# Redesigning a minibinder against a Cytophagales ferredoxin

The binder covers a surface made mostly of loops, where exposed hydrophobic side chains lie among charged groups and backbone atoms available for hydrogen bonding. This surface belongs to a ferredoxin from Cytophagales, and the 76-residue binder meets it with helix 2, helix 4 and a loop.

Target sequence: MENVIVITSLKDRSIIFSDNEESFLDIFKKEKIQWMNICGGKGKCTTCRMLVVNGSENISKPAEVEERFLFLNRLKPGERLACQAKPIKGRIEIKTPRDYKLPHINYSDD

Starting binder: NLEEAAEELLKLDDTDDEEVIEKYLRFLLKFLREYRKNRDPKILEIIQKLIRVLARRADPDGVKQLIEMYRAVVNQ

Folding the sequences together gives this model.
């Protein structure tokens, strides 16, 4: 059983992770993966959002700020904030939401 | 039209509503994608305005990302 994040929008880029309290955003920064993050991971905005394709049960429970953004319709069902969510175990498949794709990156699901 | 919508949004720059960050960003990303295809100076002017208002609300890493995106698209 492998602890792996697969980013399906980036040619299935695969990242081996440990359950070490790092957020997805921390892992992306360490792996040099460009991911939008205007407000510095402070939970003030939703610009670091990611869409969970598979394995949501392998991700940390939604933070209070994520639940609030869902209630306010600022975050869509199936989306998580990369700055708040933490991978826990197993296989997790995520992608970059269409409206948050960076214009200088060639995504594999365009 | 998209240019008119962006100009109306930019007129609301005096709000502290954090919700506006997501709106400015979505417009910025759309205009950057359009500028790659169509190097219209009017589109570039809107891009520069959107970057300025987002940079005021961004943390340092966010500002770095905005600059990197701008350079990657505009300076090609």
């Amino acid at each position: 059983m492998e602890n792996v994040i697969v980013i399906t929008s980036l040619k299935d880029r695969s990242i081996i992770f440990s359950d070490n309290e790092e957020s997805f955003l921390d892992i992306f920064k360490k792996e040099k993966i460009q991911w939008m993050n205007i407000c510095g991971g402070k939970g003030k905005c939703t610009t670091c959002r990611m869409l969970v394709v598979n394995g949501s049960e392998n991700i940390s429970k939604p933070a209070e700020v994520e639940e609030r953004f869902l209630f306010l319709n600022r975050l869509k069902p199936g989306e998580r904030l990369a700055c708040q969510a933490k991978p826990i175990k197993g296989r997790i498949e995520i992608k970059t939401p269409r409206d948050y794709k960076l214009p200088h990156i060639n995504y594999s699901d365009d | 039209n998209l240019e008119e919508a962006a100009e109306e949004l930019l007129k609301l720059d005096d709000t502290d509503d954090e919700e506006v960050i997501e709106k400015y960003l979505r417009f910025l990303l759309k205009f950057l994608r359009e500028y790659r295809k169509n190097r219209d100076p009017k589109i570039l002017e809107i891009i520069q305005k959107l970057i300025r208002v987002l940079a005021r609300r961004a943390d340092p890493d966010g500002v770095k990302q905005l600059i990197e995106m701008y350079r990657a698209v505009v300076n090609q």

All structures and binding outcomes here are computational estimates, and none has been measured. Each mutant is built on, and compared with, the best design so far, called the incumbent. Target residues are marked "target"; all others belong to the binder.

## p.Glu19Arg + p.Asp59Val

Problem: If p.Glu19Arg + p.Asp59Val were the only difference from the incumbent, would predicted binding remain the same?

Solution: Yes, roughly, so the starting design stays. Position 19, in helix 2, rests against target Arg74 with either charge. In the loop, Val59 still touches target Cys39 but loses Gly40 and the backbone hydrogen bond to Ile38, apparently at little net cost.

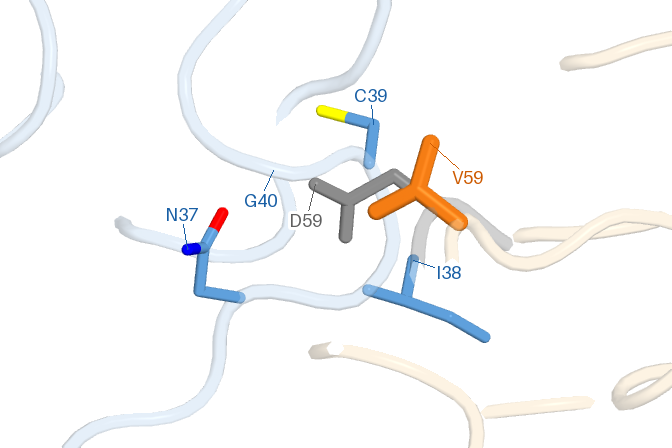
p.Asp59Val beside target Ile38, Cys39 and Gly40, with the old side chain gray, the new one orange and target residues blue. Only one of the repeated predictions is pictured each time, with dashes for its possible hydrogen bonds; the text follows the consensus of the predictions, so the two can differ.

## p.Glu18Phe + p.Arg26Lys

Problem: Is p.Glu18Phe + p.Arg26Lys a predicted improvement over the incumbent?

Solution: No, it is on par and is set aside. In helix 2, Phe18 trades a backbone hydrogen bond with target Arg74 for packing against target Cys39, Lys44 and Cys45. Lys26 still touches target Asp99 and Tyr100 but loses arginine's hydrogen bond to the tyrosine. Gains and losses may cancel.

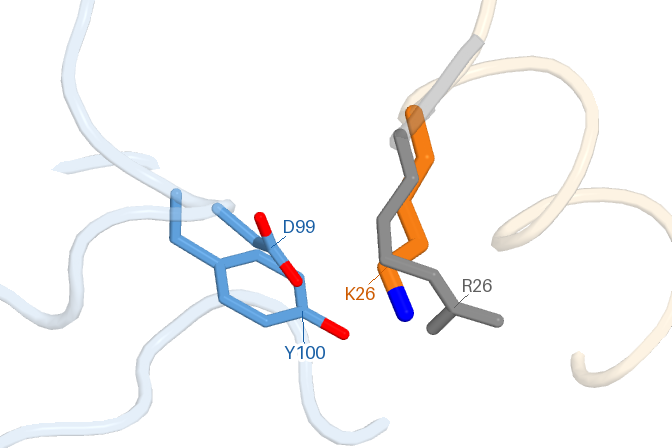
p.Arg26Lys beside target Asp99 and Tyr100.

## p.Asp59Leu + p.Asp61Trp + p.Gln65Leu

Problem: Is the binder expected to bind better with p.Asp59Leu + p.Asp61Trp + p.Gln65Leu?

Solution: No, far worse, and the incumbent stays. Leu59 loses the backbone bond to target Ile38. In helix 4, Trp61 replaces a salt bridge to target Lys29 with packing, and Leu65 cannot hydrogen-bond to the backbone of target Trp35 and Asn37. Removing these polar contacts together may be too costly.

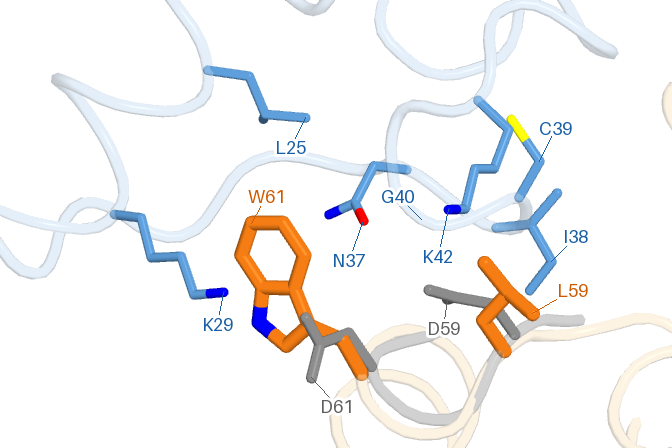
p.Asp59Leu and p.Asp61Trp near target Lys29, Asn37, Ile38, Cys39 and Lys42.

## p.Glu19Asn + p.Leu32Trp + p.Arg36Trp

Problem: Would p.Glu19Asn + p.Leu32Trp + p.Arg36Trp hurt the modelled grip on the target?

Solution: Yes, severely, so it is discarded. Asn19 still touches target Arg74, and Trp32 reaches target His104 as well as Pro103. However, Trp36 loses arginine's hydrogen bond to the target Pro103 backbone, and Arg33 loses its bond to target Lys101. The bulky rings may unseat this end of helix 2.

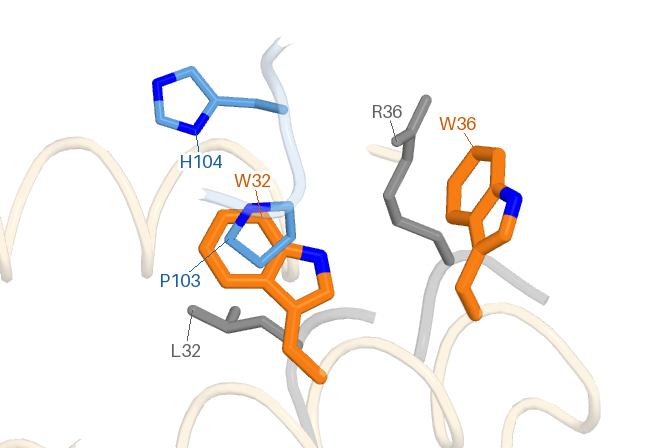
p.Leu32Trp and p.Arg36Trp with target Pro103 and His104.

## p.Glu18Met + p.Ala72Ile

Problem: Is predicted binding impaired by p.Glu18Met + p.Ala72Ile?

Solution: Not at all; it is enhanced, and this mutant becomes the incumbent. Met18 gives up the backbone bond to target Arg74 and only grazes that region. Ile72, in helix 4, offers target His104 more hydrophobic surface than alanine does, while Glu22 gains packing against target Cys45 and Thr47. Either substitution could be responsible.

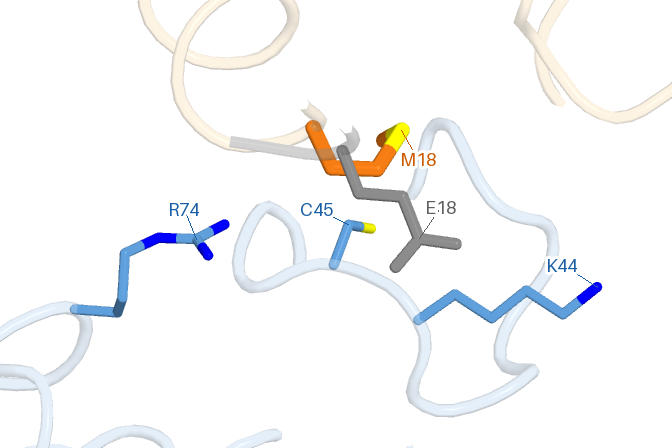
p.Glu18Met near target Lys44, Cys45 and Arg74.

## p.Glu22Ser + p.Gln65Ile

Problem: If only p.Glu22Ser + p.Gln65Ile changed, would predicted binding remain the same?

Solution: No, it would decrease, so neither is kept. Ser22, in helix 2, preserves hydrogen bonding to target Thr46 but, being short and neutral, loses glutamate's packing and its salt bridge to target Arg74. Ile65 keeps contact with target Met36 without glutamine's hydrogen bonds. Either loss could matter.

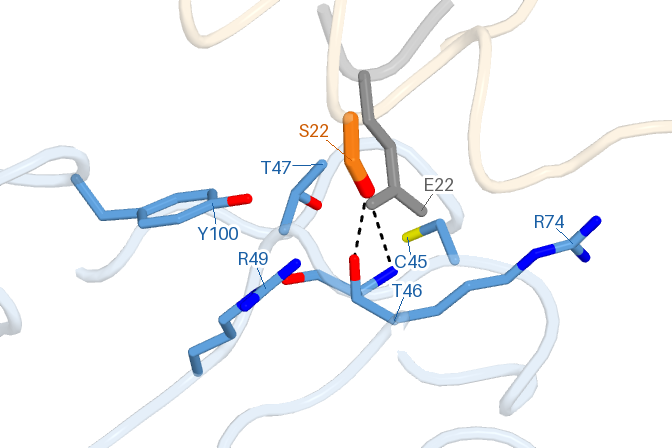
p.Glu22Ser near target Thr46, Thr47, Arg49 and Arg74.

## p.Arg36Lys + p.Gly62Ala + p.Gln65Ile

Problem: Does p.Arg36Lys + p.Gly62Ala + p.Gln65Ile improve on the incumbent's predicted binding?

Solution: Yes, and all three are carried forward. Lys36 preserves the hydrogen bond to the target Pro103 backbone. Ala62, in helix 4, sets a methyl group against target Ile38, which glycine hardly reaches, and alanine generally favors helices. Ile65 again rests on target Met36, which suggests that Ser22 accounts for the previous decline.

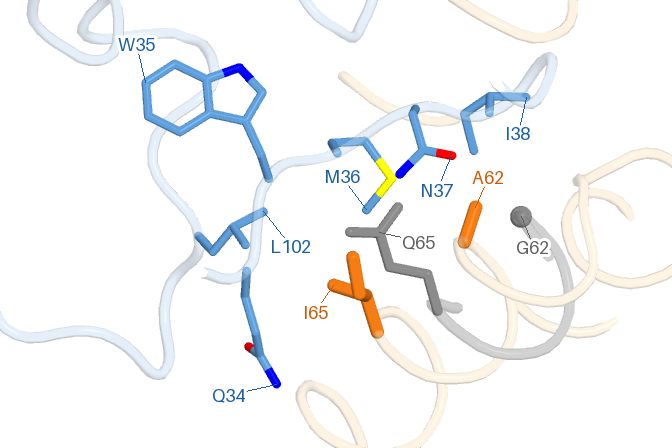
p.Gln65Ile and p.Gly62Ala beside target Met36, Asn37 and Ile38.

## p.Arg33Asn + p.Asp59Glu

Problem: Is binding predicted to be better with p.Arg33Asn + p.Asp59Glu?

Solution: No, about the same, and the incumbent stays. Asn33, in helix 2, touches target Pro103 but loses arginine's hydrogen bonds to the backbone of target Arg98 and Lys101. The longer Glu59 keeps the backbone bond to target Ile38 and adds a salt bridge to target Lys42, possibly compensating.

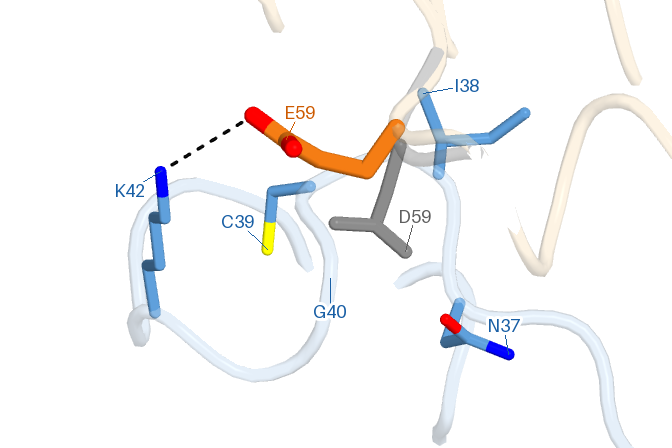
p.Asp59Glu near target Ile38, Cys39, Gly40 and Lys42.

## p.Glu4Asp + p.Asp59Glu + p.Asp61Glu

Problem: Would p.Glu4Asp + p.Asp59Glu + p.Asp61Glu weaken the predicted grip?

Solution: No, it should hold steady, leaving the incumbent in place. Position 4, in helix 1, makes no lasting target contact. Glu59 again reaches target Lys42, and Glu61 keeps the salt bridge to target Lys29. Meanwhile Glu22 loses its links to target Arg49 and Tyr100, perhaps offsetting any gain.

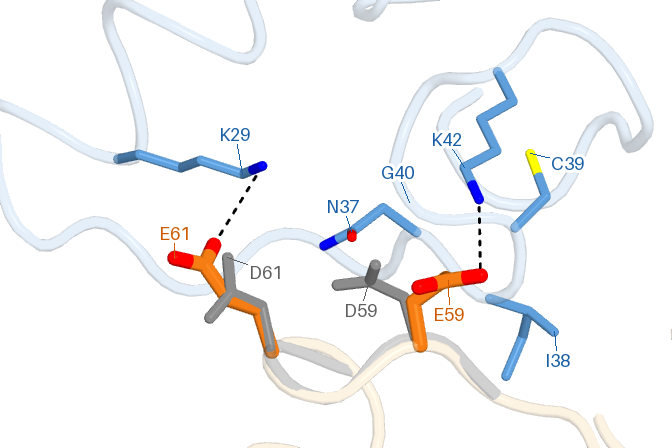
p.Asp59Glu and p.Asp61Glu near target Lys29 and Lys42.

## p.Ala62Gly + p.Glu68Thr + p.Met69Asp

Problem: Does p.Ala62Gly + p.Glu68Thr + p.Met69Asp impair modelled binding?

Solution: Yes, and these helix 4 substitutions are dropped. Gly62 loses the packing against target Ile38, and Thr68 loses a hydrogen bond to target Gln34. Asp69 gains hydrogen bonds to target His104 but puts a charge against target Leu102 and Pro103, where methionine plausibly fits better.

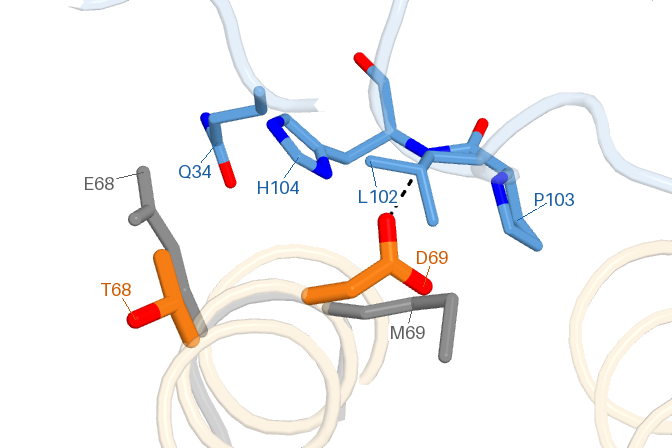
p.Met69Asp and p.Glu68Thr near target Gln34, Leu102, Pro103 and His104.

## p.Leu32Phe + p.Glu68Gln

Problem: With p.Leu32Phe + p.Glu68Gln as the only difference, would computed binding remain the same?

Solution: Yes, approximately, so the incumbent stays. Phe32 covers target Pro103 as leucine does, although Leu29 and Arg33 lose contact with that proline. Gln68 exchanges the hydrogen bond to target Gln34 for packing against target His104, so that bond seems dispensable.

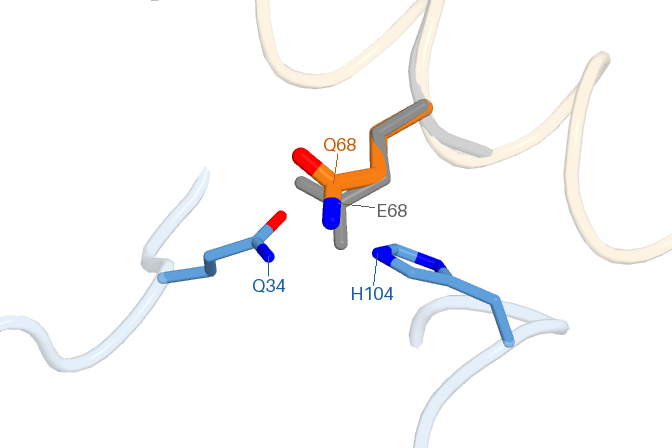
p.Glu68Gln with target Gln34 and His104.

## p.Glu19Gln + p.Ala62His

Problem: Is p.Glu19Gln + p.Ala62His an expected improvement over the incumbent?

Solution: No, it is a large step backward and is discarded. Gln19 still touches target Arg74. His62 hydrogen-bonds to target Asn37 instead of packing against Ile38. Nearby, Asp61 loses its salt bridge, and Ile65 and Leu66 leave target Met36, suggesting that the ring is too large here.

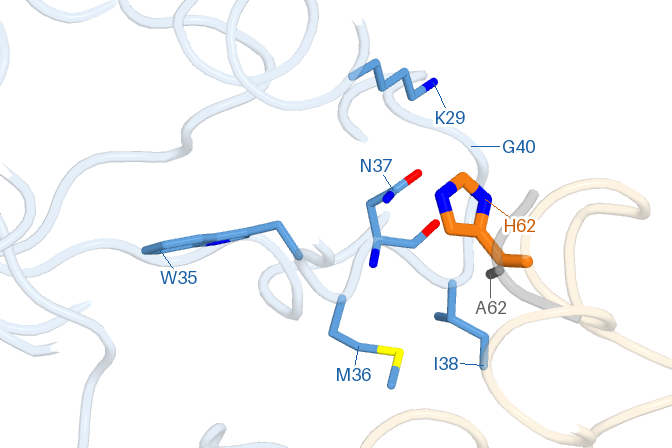
p.Ala62His near target Met36, Asn37 and Ile38.

## p.Ile21Phe + p.Arg33Trp + p.Asp61Trp

Problem: Should the binder bind better with p.Ile21Phe + p.Arg33Trp + p.Asp61Trp, according to the prediction?

Solution: No, about the same, and none is kept. Phe21, in helix 2, loses a marginal contact with target Ile38. Trp33 lies along target Lys101, Leu102 and Pro103, retaining the backbone bond to that lysine. Trp61 again trades its salt bridge for packing, so it probably does not explain the earlier steep decline by itself.

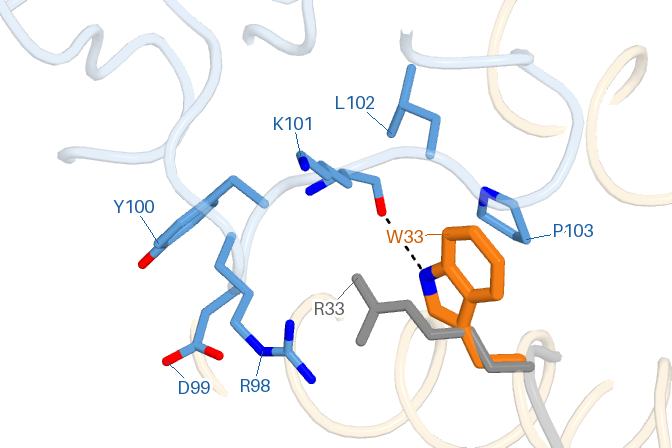
p.Arg33Trp beside target Lys101, Leu102 and Pro103.

## p.Met18Lys + p.Leu29Ser

Problem: Would p.Met18Lys + p.Leu29Ser hurt the predicted grip?

Solution: Yes, greatly, and the incumbent stays. Lys18 touches target Lys44 as methionine does, but brings a like charge. Ser29, in helix 2, gives up leucine's packing against target Tyr100 and Pro103, while Glu22 and Arg26 also lose contacts with that tyrosine. Both repulsion and lost hydrophobic cover are plausible causes.

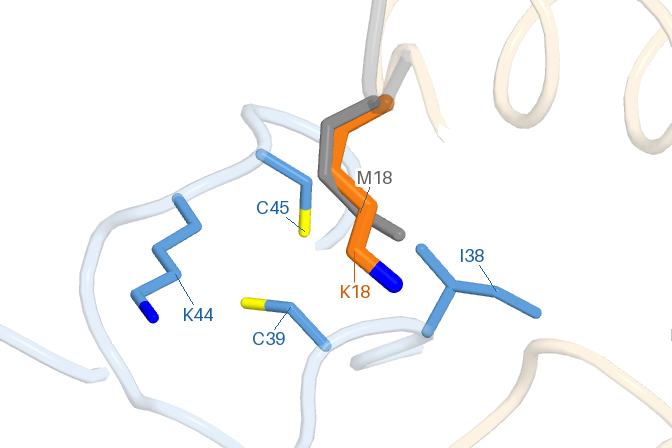
p.Met18Lys near target Lys44 and Cys45.

## p.Tyr24Met + p.Asp59Glu

Problem: Is computed binding impaired by p.Tyr24Met + p.Asp59Glu?

Solution: No, it improves, making this the new incumbent. Glu59 adds packing against target Cys39 and the salt bridge to target Lys42, as it does in earlier mutants that merely tie. Position 24, in helix 2, has no stable target contact before or after, so the contacts do not fully explain the gain.

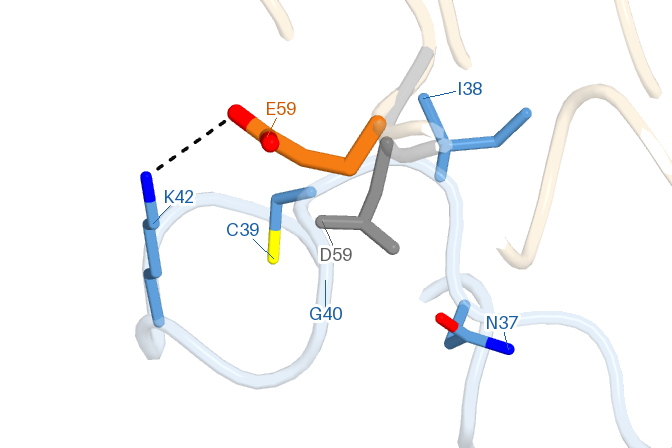
p.Asp59Glu beside target Cys39, Gly40 and Lys42.

## p.Ala62Gly + p.Ile65Gln

Problem: If p.Ala62Gly + p.Ile65Gln were the only change, would predicted binding remain the same?

Solution: No, it would decrease, so Ala62 and Ile65 stay. Gln65 recovers hydrogen bonds to the backbone of target Trp35 and Asn37, but Gly62 only brushes target Ile38, and Leu66 leaves target Met36. Hydrophobic packing appears to be worth more here than the restored bonds.

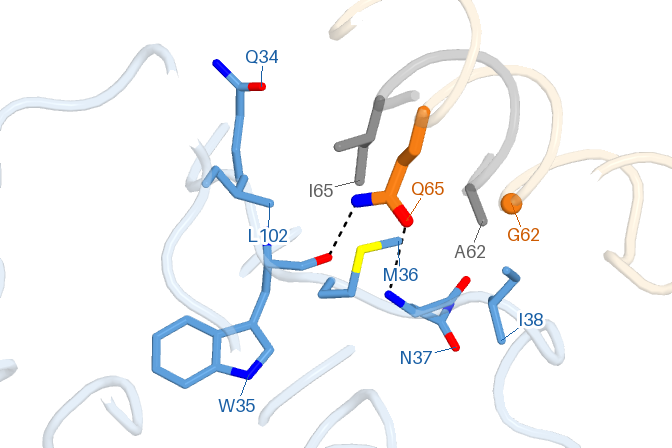
p.Ile65Gln and p.Ala62Gly beside target Trp35, Met36, Asn37 and Ile38.

## p.Leu29Arg + p.Leu32Met + p.Ile72Leu

Problem: Is p.Leu29Arg + p.Leu32Met + p.Ile72Leu a predicted improvement?

Solution: No, it is a step backward and is dropped. Met32 and Leu72 keep their contacts with target Pro103 and His104, respectively. Arg29 forms a salt bridge with target Asp99 but abandons Tyr100 and Pro103. As with Ser29, the decline accompanies the loss of leucine's packing.

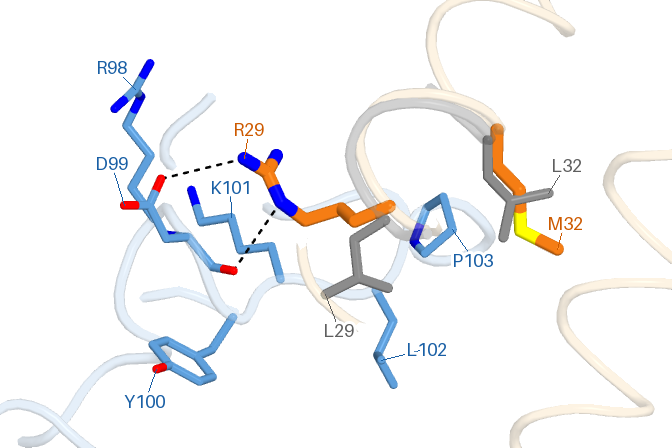
p.Leu29Arg and p.Leu32Met near target Asp99, Tyr100 and Pro103.

## p.Glu19Arg + p.Arg33Phe

Problem: Is the binder expected to bind better with p.Glu19Arg + p.Arg33Phe?

Solution: No, about the same, so the incumbent stays. Arg19 sits close to target Arg74 despite their like charges. Phe33 replaces hydrogen bonds to the target backbone with packing along target Lys101, Leu102 and Pro103, apparently an even trade.

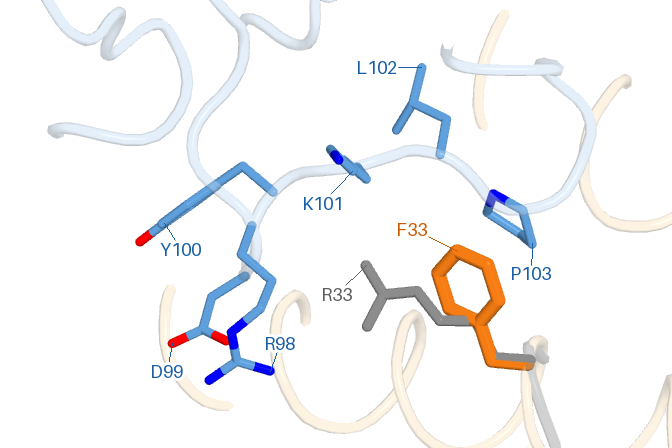
p.Arg33Phe beside target Lys101, Leu102 and Pro103.

## p.Met18Arg + p.Glu19Leu

Problem: Would p.Met18Arg + p.Glu19Leu hurt the modelled grip?

Solution: Yes, it would weaken it, and neither is kept. Arg18 only skims the target, as methionine does, and Leu19 still touches target Arg74. The contacts explain little, although a positive charge near target Lys44 and Arg74 may be unfavorable, as with Lys18.

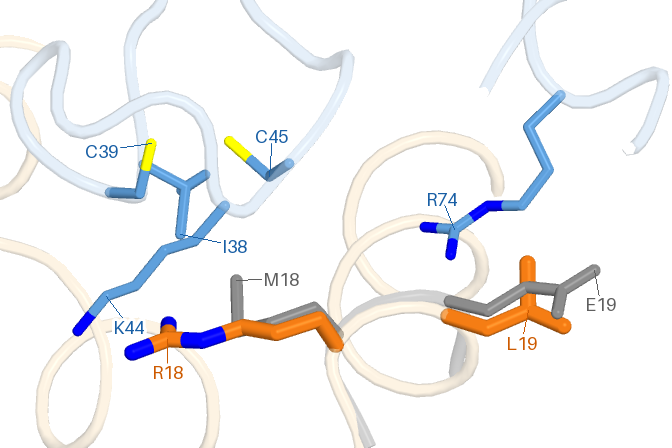
p.Met18Arg and p.Glu19Leu near target Lys44 and Arg74.

## What this target wants from a binder

The best design carries p.Glu18Met + p.Tyr24Met + p.Arg36Lys + p.Asp59Glu + p.Gly62Ala + p.Gln65Ile + p.Ala72Ile and is predicted to bind far better than the start.

Final binder: NLEEAAEELLKLDDTDDMEVIEKMLRFLLKFLREYKKNRDPKILEIIQKLIRVLARRAEPDAVKILIEMYRIVVNQ

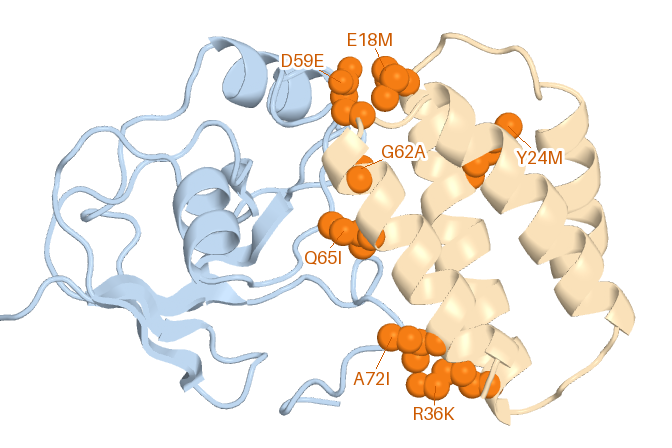
The final complex, with the target pale blue, the binder pale orange and side chains that differ from the start as orange spheres.

The predictions favor hydrophobic cover on two target patches. Around target Met36 and Ile38, this means a small alanine at 62 with Leu25, Ile65 and Leu66. Along target Tyr100 to His104, it means Leu29, Leu32, Met69, Ile72 and Val73.

They also favor acids facing the target's basic residues: Glu22 at target Arg49 and Arg74, Glu59 at target Lys42 and, less strictly, Asp61 at target Lys29. Lysine or arginine at 36 supplies a hydrogen bond to the target Pro103 backbone, while position 33 tolerates varied side chains.

Because the substitutions come in groups, the cautions are inferences. The predictions disfavor polar residues at 29, serine at 22, glycine or histidine at 62, aspartate at 69, positive charge at 18, and paired tryptophans at 32 and 36. A new hydrogen bond or salt bridge seems a poor trade when it costs hydrophobic packing.